# Fitting an antibody Fv to an acidic face of an MpsC domain

How can an antibody hold a surface crowded with glutamates? This largely helical site, on a cyanobacterial Na+-translocating membrane potential-generating system MpsC domain-containing protein, mixed acidic side chains with lysines, a histidine and small hydrophobic patches. A binder had to accommodate the charges while covering the nonpolar surface between them. All structures and binding changes described here were computational predictions, not observations.

Target: MITEDLLAREFTRIIRQYYPTVGELLDGCYVKVIVSFWGKPPKRIRYVGIYCSEEIMPHIKAEKEIFREIADNMGLMQVVFLNASRLLRDPKSTLKNADPRLWLELHFIAA

Starting Fv: VH: QVQLQQSRAELARPGASVKMSCKASGYTSKNYYIQWVKQRPGQALEWIGYISMSDGETKNNQKFKDKATLTADKSSSTAYMQLSSLTSDDSAVYYCARITQKGGYWGQGTTLTVSS VL: DIVLTQSPAILSVTPGDSVSLSCRASQSVEKFFHWYQQRSHESPRLLITYATNLMSGIPSRFSGNGSGTDFTLNINSVETEDFGMYFCQQTWHTPYTFGGGTKLEIK

Predicted complex (target, then binder):
């Protein structure tokens, strides 16, 4: 929780410091460090989720190698891009109840 | 720096189909989008659509929905555009370019001439 | 569709003059907006990306400003190689759209 928030902020800070133009693209995105459990026995992994609007998606995906480089240097296992516009349009979504903070952050960038 | 090499000029009859190519070189990443653009002589540029080189996702201008089909061969870093049911209105230069525009120049263009 | 309106359509200048080219969008495109040069019988060349970012290899006499709906390309001290067509493009909403162009010609 606190560690993941700090990692997301540090990831974003490093991008803005060394790649300012790419950092500007992130201003329209929500960056989250996500914890998942994988394998047998289950092993905790951390990875970067970059939520962005459908409009920003082709622009932000083009910079994936920069995001992978920084994530690797921070010990984060991978980078995934998530379509905030699609997540908000899904009529079957339970996101508002399951993760209210994420739901609010997605509305801020994609509404 | 990525360079985009387009296929040679095409001469076609009305009603036929043609398939053009746009090969990327000088960059190994597939994390980019190729857009296709039409330019008739003395006219403005018209956006046809784009295709993702990483997963093949497309968006098409509705104007070209039944005219142009965008595909990609990811192993060869080549994007394709097929134009169907050709008419004289399809006579134009067709360009490919990256959306994020890291390369500076577009492809050199492929001229299509449709004549009866 | 987002309409881009370029003005003027033709700009006649003497080498050494400084000029500004305008492009106006019918609705906000944020900064997802680009300037291209197209010389006679050539493909377009990207000059300015994301409204203000000068591309590598483009002379510093070119600059761009604006965001939202009003965008300007500036050329300080026009050189003979600068004559040709200039187009704007938005990449905010599909279909992406281009302006009609400004022809920069020698007076």
């Amino acid at each position: 929780m606190i560690t993941e928030d700090l990692l997301a902020r540090e990831f974003t800070r490093i991008i803005r410091q060394y790649y300012p133009t790419v950092g500007e693209l992130l201003d329209g995105c929500y960056v989250k460090v996500i914890v998942s459990f994988w394998g047998k026995p289950p092993k905790r992994i951390r990875y970067v989720g970059i939520y962005c609007s459908e409009e920003i998606m082709p622009h932000i995906k083009a910079e994936k190698e920069i995001f992978r480089e920084i994530a690797d240097n921070m010990g984060l296992m991978q980078v995934v891009f998530l379509n905030a516009s699609r997540l908000l349009r899904d009529p079957k979504s339970t996101l508002k109840n399951a993760d209210p903070r994420l739901w609010l952050e997605l509305h801020f960038i994609a509404a | 720096q990525v360079q985009l090499q387009q296929s040679r000029a095409e001469l076609a009859r009305p009603g036929a189909s043609v398939k053009m190519s746009c090969k990327a070189s000088g960059y190994t990443s597939k994390n980019y989008y190729i857009q296709w653009v039409k330019q008739r002589p003395g006219q403005a540029l018209e956006w046809i659509g784009y295709i993702s080189m990483s997963d093949g996702e497309t968006k098409n201008n509705q104007k070209f929905k039944d005219k142009a089909t965008l595909t990609a061969d990811k192993s060869s870093s080549t994007a394709y555009m097929q134009l169907s049911s050709l008419t004289s209105d399809d006579s134009a230069v067709y360009y490919c370019a990256r959306i994020t525009q890291k390369g500076g120049y577009w492809g050199q263009g492929t001229t299509l001439t449709v004549s009866s | 569709d987002i309409v881009l309106t370029q003005s003027p359509a033709i700009l006649s200048v003497t080498p050494g003059d400084s000029v500004s080219l305008s492009c106006r969008a019918s609705q906000s495109v944020e900064k997802f907006f680009h300037w291209y040069q197209q010389r006679s019988h050539e493909s377009p060349r990207l000059l300015i990306t994301y409204a203000t970012n000068l591309m590598s290899g483009i002379p510093s006499r070119f600059s761009g400003n604006g965001s939202g709906t009003d965008f300007t390309l500036n050329i300080n001290s026009v050189e003979t190689e600068d004559f040709g067509m200039y187009f704007c493009q938005q990449t905010w909403h599909t279909p992406y759209t281009f302006g009609g162009g400004t022809k920069l010609e020698i007076k």

Numbering is sequential along each chain. Antibody residues are labelled VH or VL, and unlabelled residues belong to the target. Each mutant was built from, and compared with, the best design so far, called the incumbent.

## 1. VH Tyr33→Asp and VL Trp92→Phe

VH Tyr33 lay against Pro58 and Lys61, and VL Trp92 against Glu55. In this mutant, the predicted interaction with the target was greatly weakened. No reliable pose emerged. Aspartate may have been a poor replacement for a ring covering proline, although neither substitution was isolated.

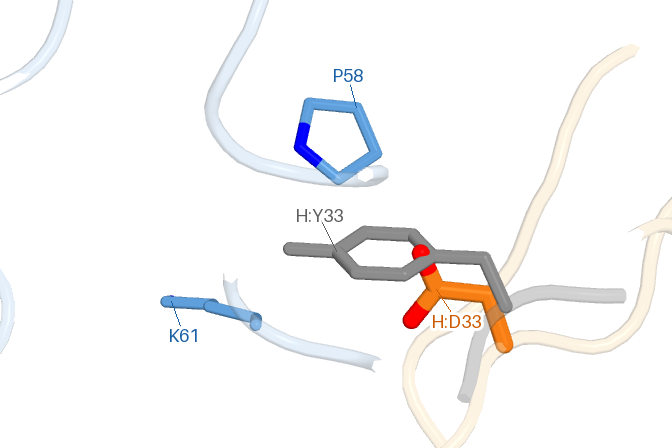
VH Tyr33→Asp laid onto the earlier pose near Pro58 and Lys61, with the old side chain gray, the new one orange and target residues blue. In every panel, a dashed line is a polar contact in that particular model; some don't hold up in repeat predictions, and the text doesn't count them.

## 2. VH Asn31→Asp

VH Asn31, in CDR-H1, touched Lys64. Of the two designs, the better predicted binder was the incumbent. Aspartate added a salt bridge to Lys64, and CDR-H3 gained contacts with Thr21, Glu63 and Ile66 while losing Ala62. These changes did not explain the decline, but showed that a new salt bridge need not help.

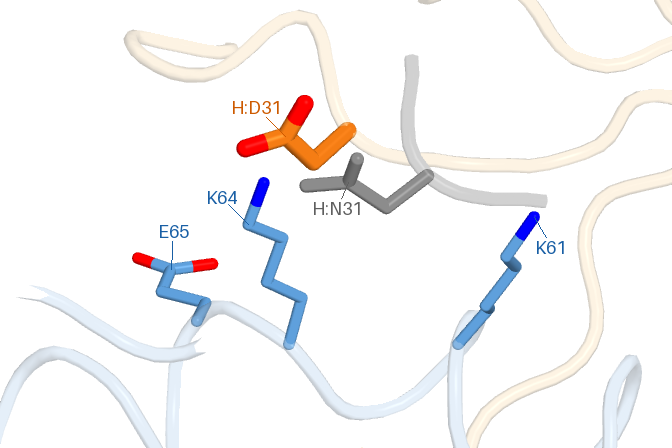
VH Asn31→Asp with Lys61, Lys64 and Glu65.

## 3. VH Lys102→Arg and VL Trp92→Phe

VH Lys102 formed a salt bridge with Glu63, while VL Trp92 rested on Glu55. The mutant's modelled grip tightened, and it became the incumbent. Arginine kept the bridge and also lay against Val22 and Ile66, while phenylalanine still met Glu55. Elsewhere, VH Gln101 reached Leu25, though VH Asp55 lost its bridge to Lys61. Arginine plausibly helped by combining charge with broader packing, but the credit belonged to the pair.

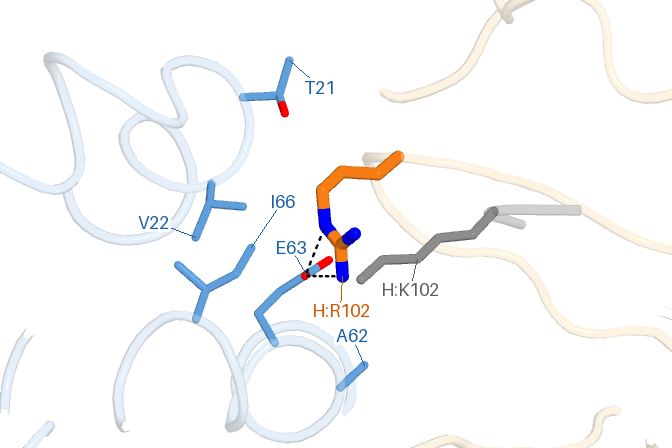
VH Lys102→Arg, with the old binder laid onto the new pose, beside Thr21, Val22, Ala62, Glu63 and Ile66.

## 4. VH Asn31→Ser and VH Ile99→Asn

In the incumbent, VH Asn31 touched Lys64 and hydrogen-bonded to Glu65, whereas VH Ile99 had no persistent target contact. The computed interaction was weakened. Serine retained Lys64 but lacked the hydrogen bond, and VH Asn99 remained unengaged. Either the missing bond or poorer internal support for CDR-H3 could have been responsible.

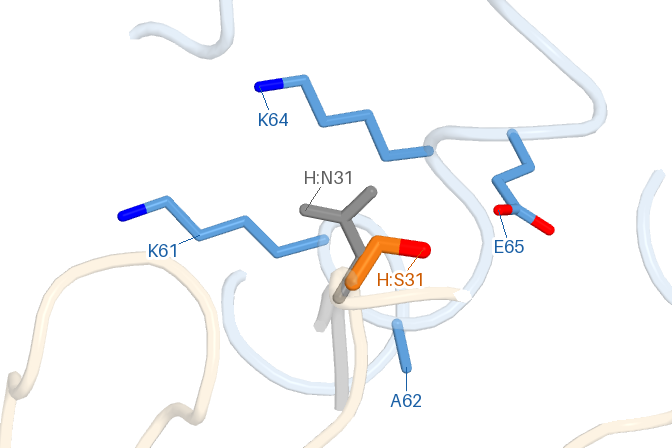
VH Asn31→Ser with Lys61, Ala62, Lys64 and Glu65.

## 5. VL Phe32→Val and VL Phe92→Arg

VL Phe32 covered Leu25, Ile56 and His59, and VL Phe92 adjoined Glu55. The incumbent was by far the better predicted binder. The mutant could not be placed with confidence. Valine was probably too short to span the patch, and any attraction between arginine and Glu55 did not rescue the pair.

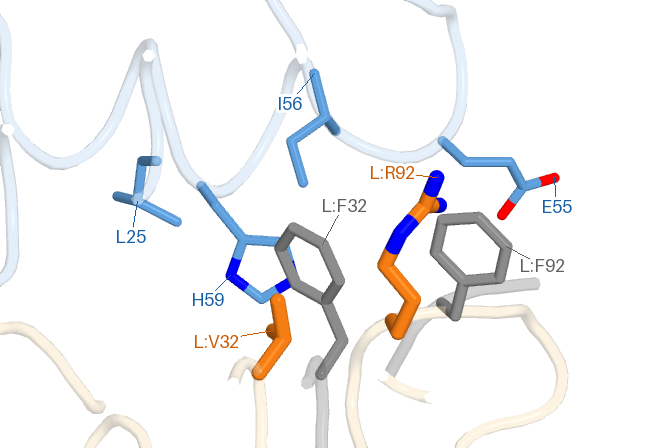
VL Phe32→Val and VL Phe92→Arg with Leu25, Glu55, Ile56 and His59.

## 6. VL Tyr50→Arg

VL Tyr50, in CDR-L2, leaned on Glu24 and Leu25. The predicted grip loosened sharply, leaving no dependable pose. Although Glu24 offered an opposite charge, VL Lys31 had paired with it from the start. This spot probably needed a flat ring more than another cation.

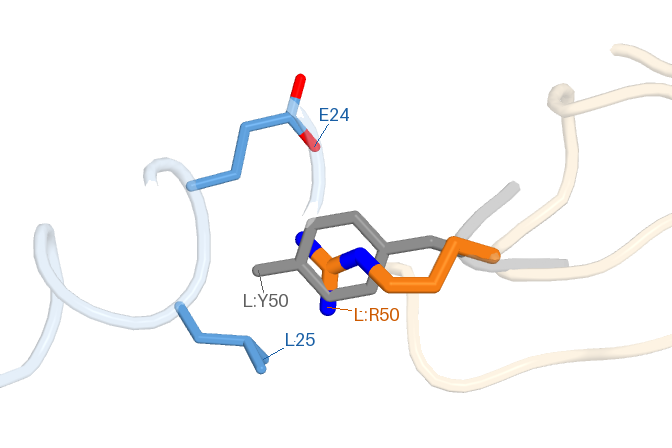
VL Tyr50→Arg with Glu24 and Leu25.

## 7. VH Thr100→Asp and VL Phe92→Trp

VH Thr100 only grazed Ala62 and Glu63, and VL Phe92 contacted Glu55. The modelled interaction was roughly preserved, and the incumbent stayed. Aspartate met Ala62, tryptophan reached Ile56 as well as Glu55, and VL Tyr50 hydrogen-bonded to His59. However, VH contacts with Leu25, Glu65 and Ile66 disappeared. Gains and losses may have cancelled, with either aromatic apparently acceptable at VL 92.

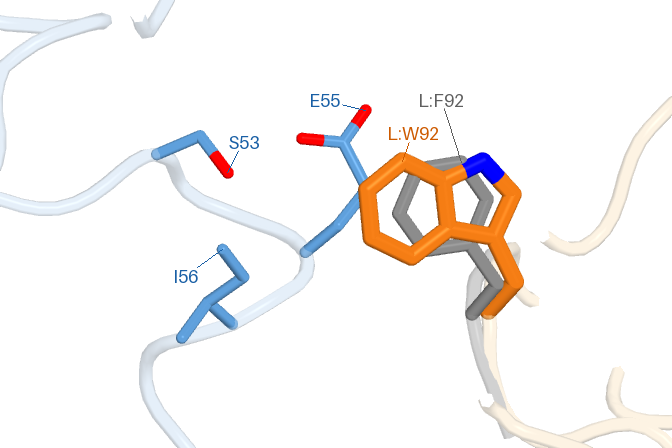
VL Phe92→Trp with Ser53, Glu55 and Ile56.

## 8. VH Tyr33→Gln and VL Thr91→Lys

VH Tyr33 sat on Pro58, and VL Thr91 made a backbone hydrogen bond to His59. Between mutant and incumbent, predicted binding strongly favored the incumbent. The mutant's placement was uncertain. As in mutant 1, the ring over Pro58 was gone, though a long lysine could also have crowded His59.

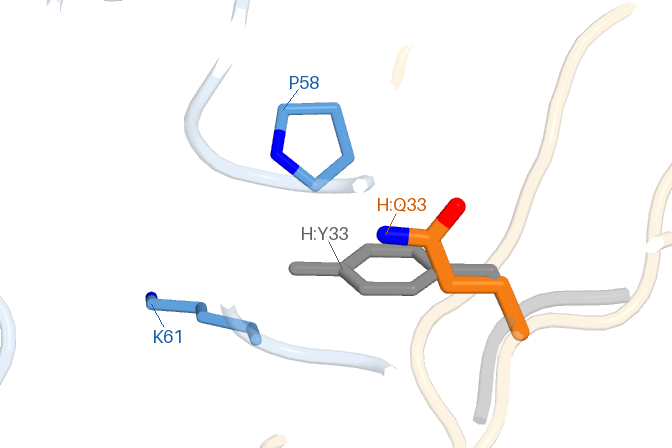
VH Tyr33→Gln laid onto the earlier pose near Pro58 and Lys61.

## 9. VL Tyr50→Asn and VL Phe92→Thr

These rings contacted Glu24 and Leu25, and Glu55, respectively. The computed grip became much looser, and no convincing complex formed. Small polar side chains presumably could not replace the broad aromatic surfaces, though their separate costs remained unknown.

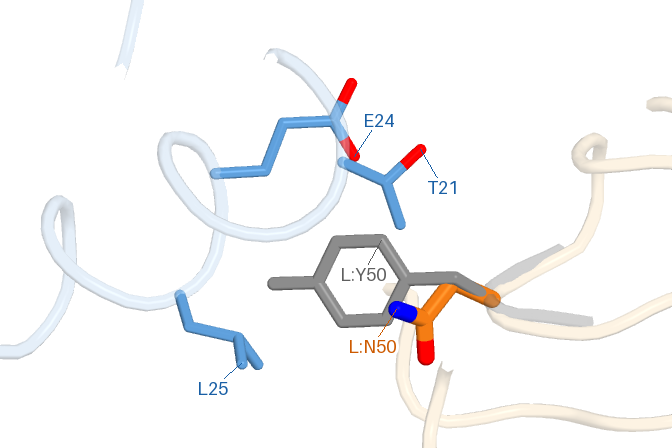
VL Tyr50→Asn with Thr21, Glu24 and Leu25.

## 10. VH Asn31→Arg and VL Phe92→Met

VH Asn31 engaged Lys64 and Glu65, while VL Phe92 bordered Glu55. The predicted interaction was severely weakened. Arginine formed a salt bridge with Glu65 but approached the like-charged Arg68. Methionine scarcely reached Glu55, and neighboring VL His93 lost its hydrogen bond and packing there. Both repulsion and the poorer hold on Glu55 may have contributed.

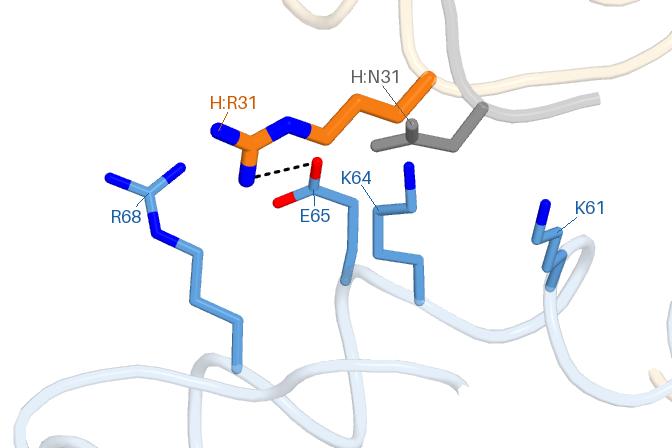
VH Asn31→Arg with Lys61, Lys64, Glu65 and Arg68.

## 11. VH Tyr50→Leu

VH Tyr50, in CDR-H2, flanked Pro58. Of the two, the incumbent was expected to bind better. Leucine made no lasting target contact, suggesting that hydrophobicity was insufficient without the ring's reach and flat face.

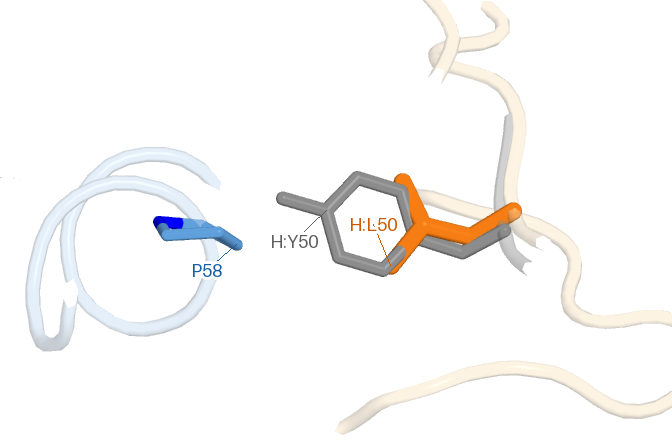
VH Tyr50→Leu with Pro58.

## 12. VL Phe32→Arg

VL Phe32 spanned Leu25, Ile56 and His59. The mutant's predicted grip slackened drastically. Its pose was unresolved, but a charged group probably suited this mostly nonpolar patch poorly, however acidic the surroundings.

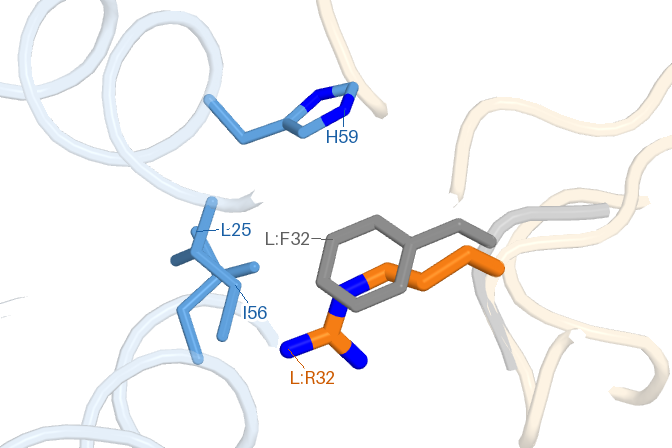
VL Phe32→Arg laid onto the earlier pose near Leu25, Ile56 and His59.

## 13. VH Tyr50→Phe and VL Phe32→Tyr

VH Tyr50 touched Pro58, and VL Phe32 covered Leu25, Ile56 and His59. One ring lost a hydroxyl and the other gained one. The modelled interaction was greatly weakened, with no trustworthy pose. The added hydroxyl may have fitted badly against the nonpolar patch, or the removed one may have mattered; the pair left this open.

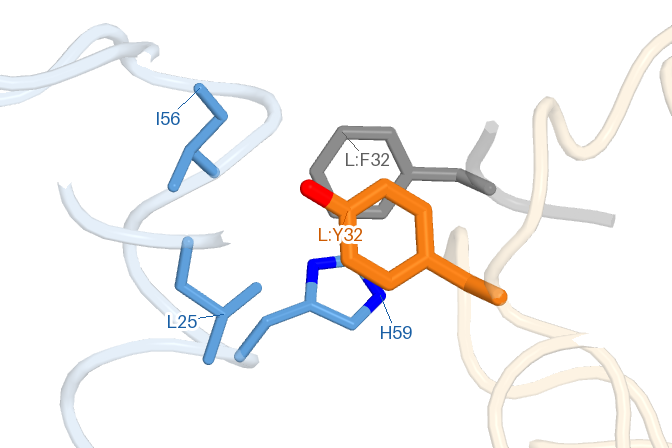
VL Phe32→Tyr with Leu25, Ile56 and His59.

## 14. VH Gln101→Thr

VH Gln101, in CDR-H3, contacted Leu25. The better predicted binder was the mutant, which became the incumbent. Threonine kept that contact, while VL Tyr50 reached Thr21 and VL Asn53 hydrogen-bonded to it. VH Arg102 lost Ile66, and VL His93 lost its packing against Glu55. The compact, branched side chain may have let CDR-L2 settle closer to the helix.

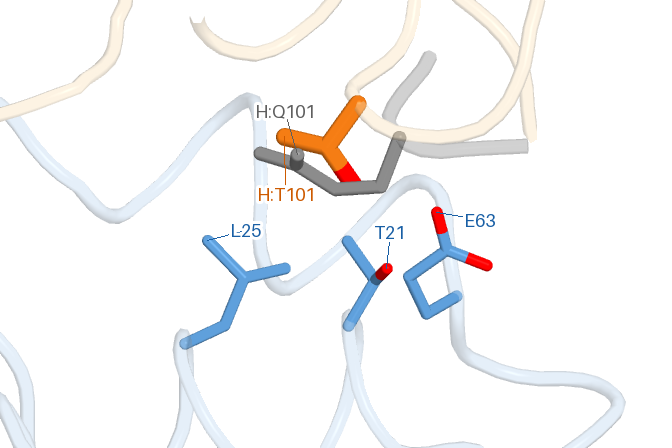
VH Gln101→Thr with Thr21, Leu25 and Glu63.

## 15. VH Asn31→Ser and VH Thr101→Val

VH Asn31 touched Lys64 and hydrogen-bonded to Glu65, and VH Thr101 met Leu25. The computed grip tightened, and both substitutions were kept. Serine gave up Lys64 but held Glu65. Valine contacted both Thr21 and Leu25, while VH Arg102 left Thr21 for Val22 and Ile66. Exchanging threonine's hydroxyl for a methyl plausibly suited this hydrophobic patch, although valine was not tested alone. Serine had also appeared in mutant 4, so its own effect remained uncertain.

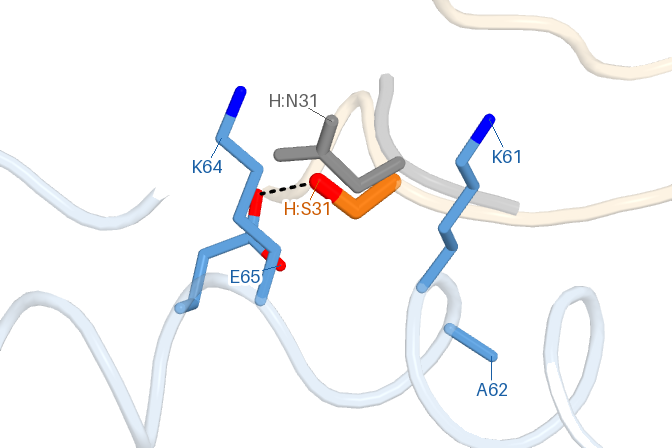
VH Asn31→Ser with Lys61, Ala62, Lys64 and Glu65.

## The resulting design

Mutant 15 was the best overall, with a confidently modelled interface and far better predicted binding than the start. It carried VH Asn31→Ser, VH Gln101→Val, VH Lys102→Arg and VL Trp92→Phe.

Final Fv: VH: QVQLQQSRAELARPGASVKMSCKASGYTSKSYYIQWVKQRPGQALEWIGYISMSDGETKNNQKFKDKATLTADKSSSTAYMQLSSLTSDDSAVYYCARITVRGGYWGQGTTLTVSS VL: DIVLTQSPAILSVTPGDSVSLSCRASQSVEKFFHWYQQRSHESPRLLITYATNLMSGIPSRFSGNGSGTDFTLNINSVETEDFGMYFCQQTFHTPYTFGGGTKLEIK

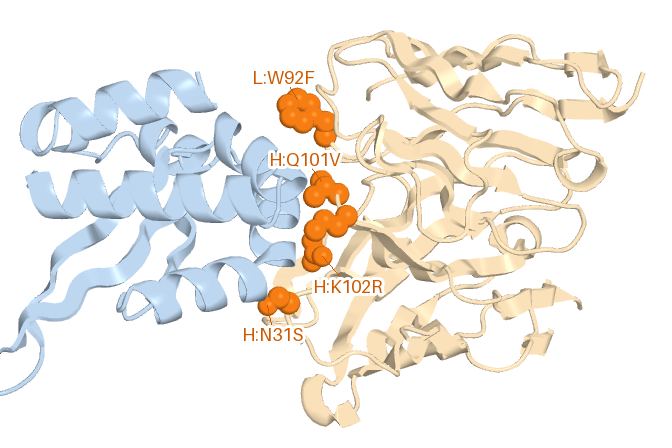
The final complex, with the target pale blue, the binder pale orange and side chains differing from the start as orange spheres.

## What this target wanted

The predictions favored an aromatic core: VL Phe32 over Leu25, Ile56 and His59, VH Tyr33 and VH Tyr50 around Pro58, VL Tyr50 beside Thr21 and Glu24, and phenylalanine or tryptophan at VL 92 against Glu55. In CDR-H3, the favored designs had a small branched residue at VH 101 against Leu25, and arginine at VH 102, pairing with Glu63 while covering Val22 and Ile66.

Polar contacts completed the modelled interface. Salt bridges joined VL Lys31 to Glu24, VH Lys59 to Glu54 and VH Glu57 to Lys61. Hydrogen bonds linked VH Ser29 and VH Ser31 to Glu65, VL Asn53 to Thr21, VL Thr91 to His59 and VL His93 to Glu55.

The predictions disfavored trading interface rings for charged, small polar or aliphatic residues, and even the paired hydroxyl swap fared badly, though several of these changes were tested only in combination. They also favored keeping VH 31 neutral, since mutants with either charge there fell behind despite a new salt bridge.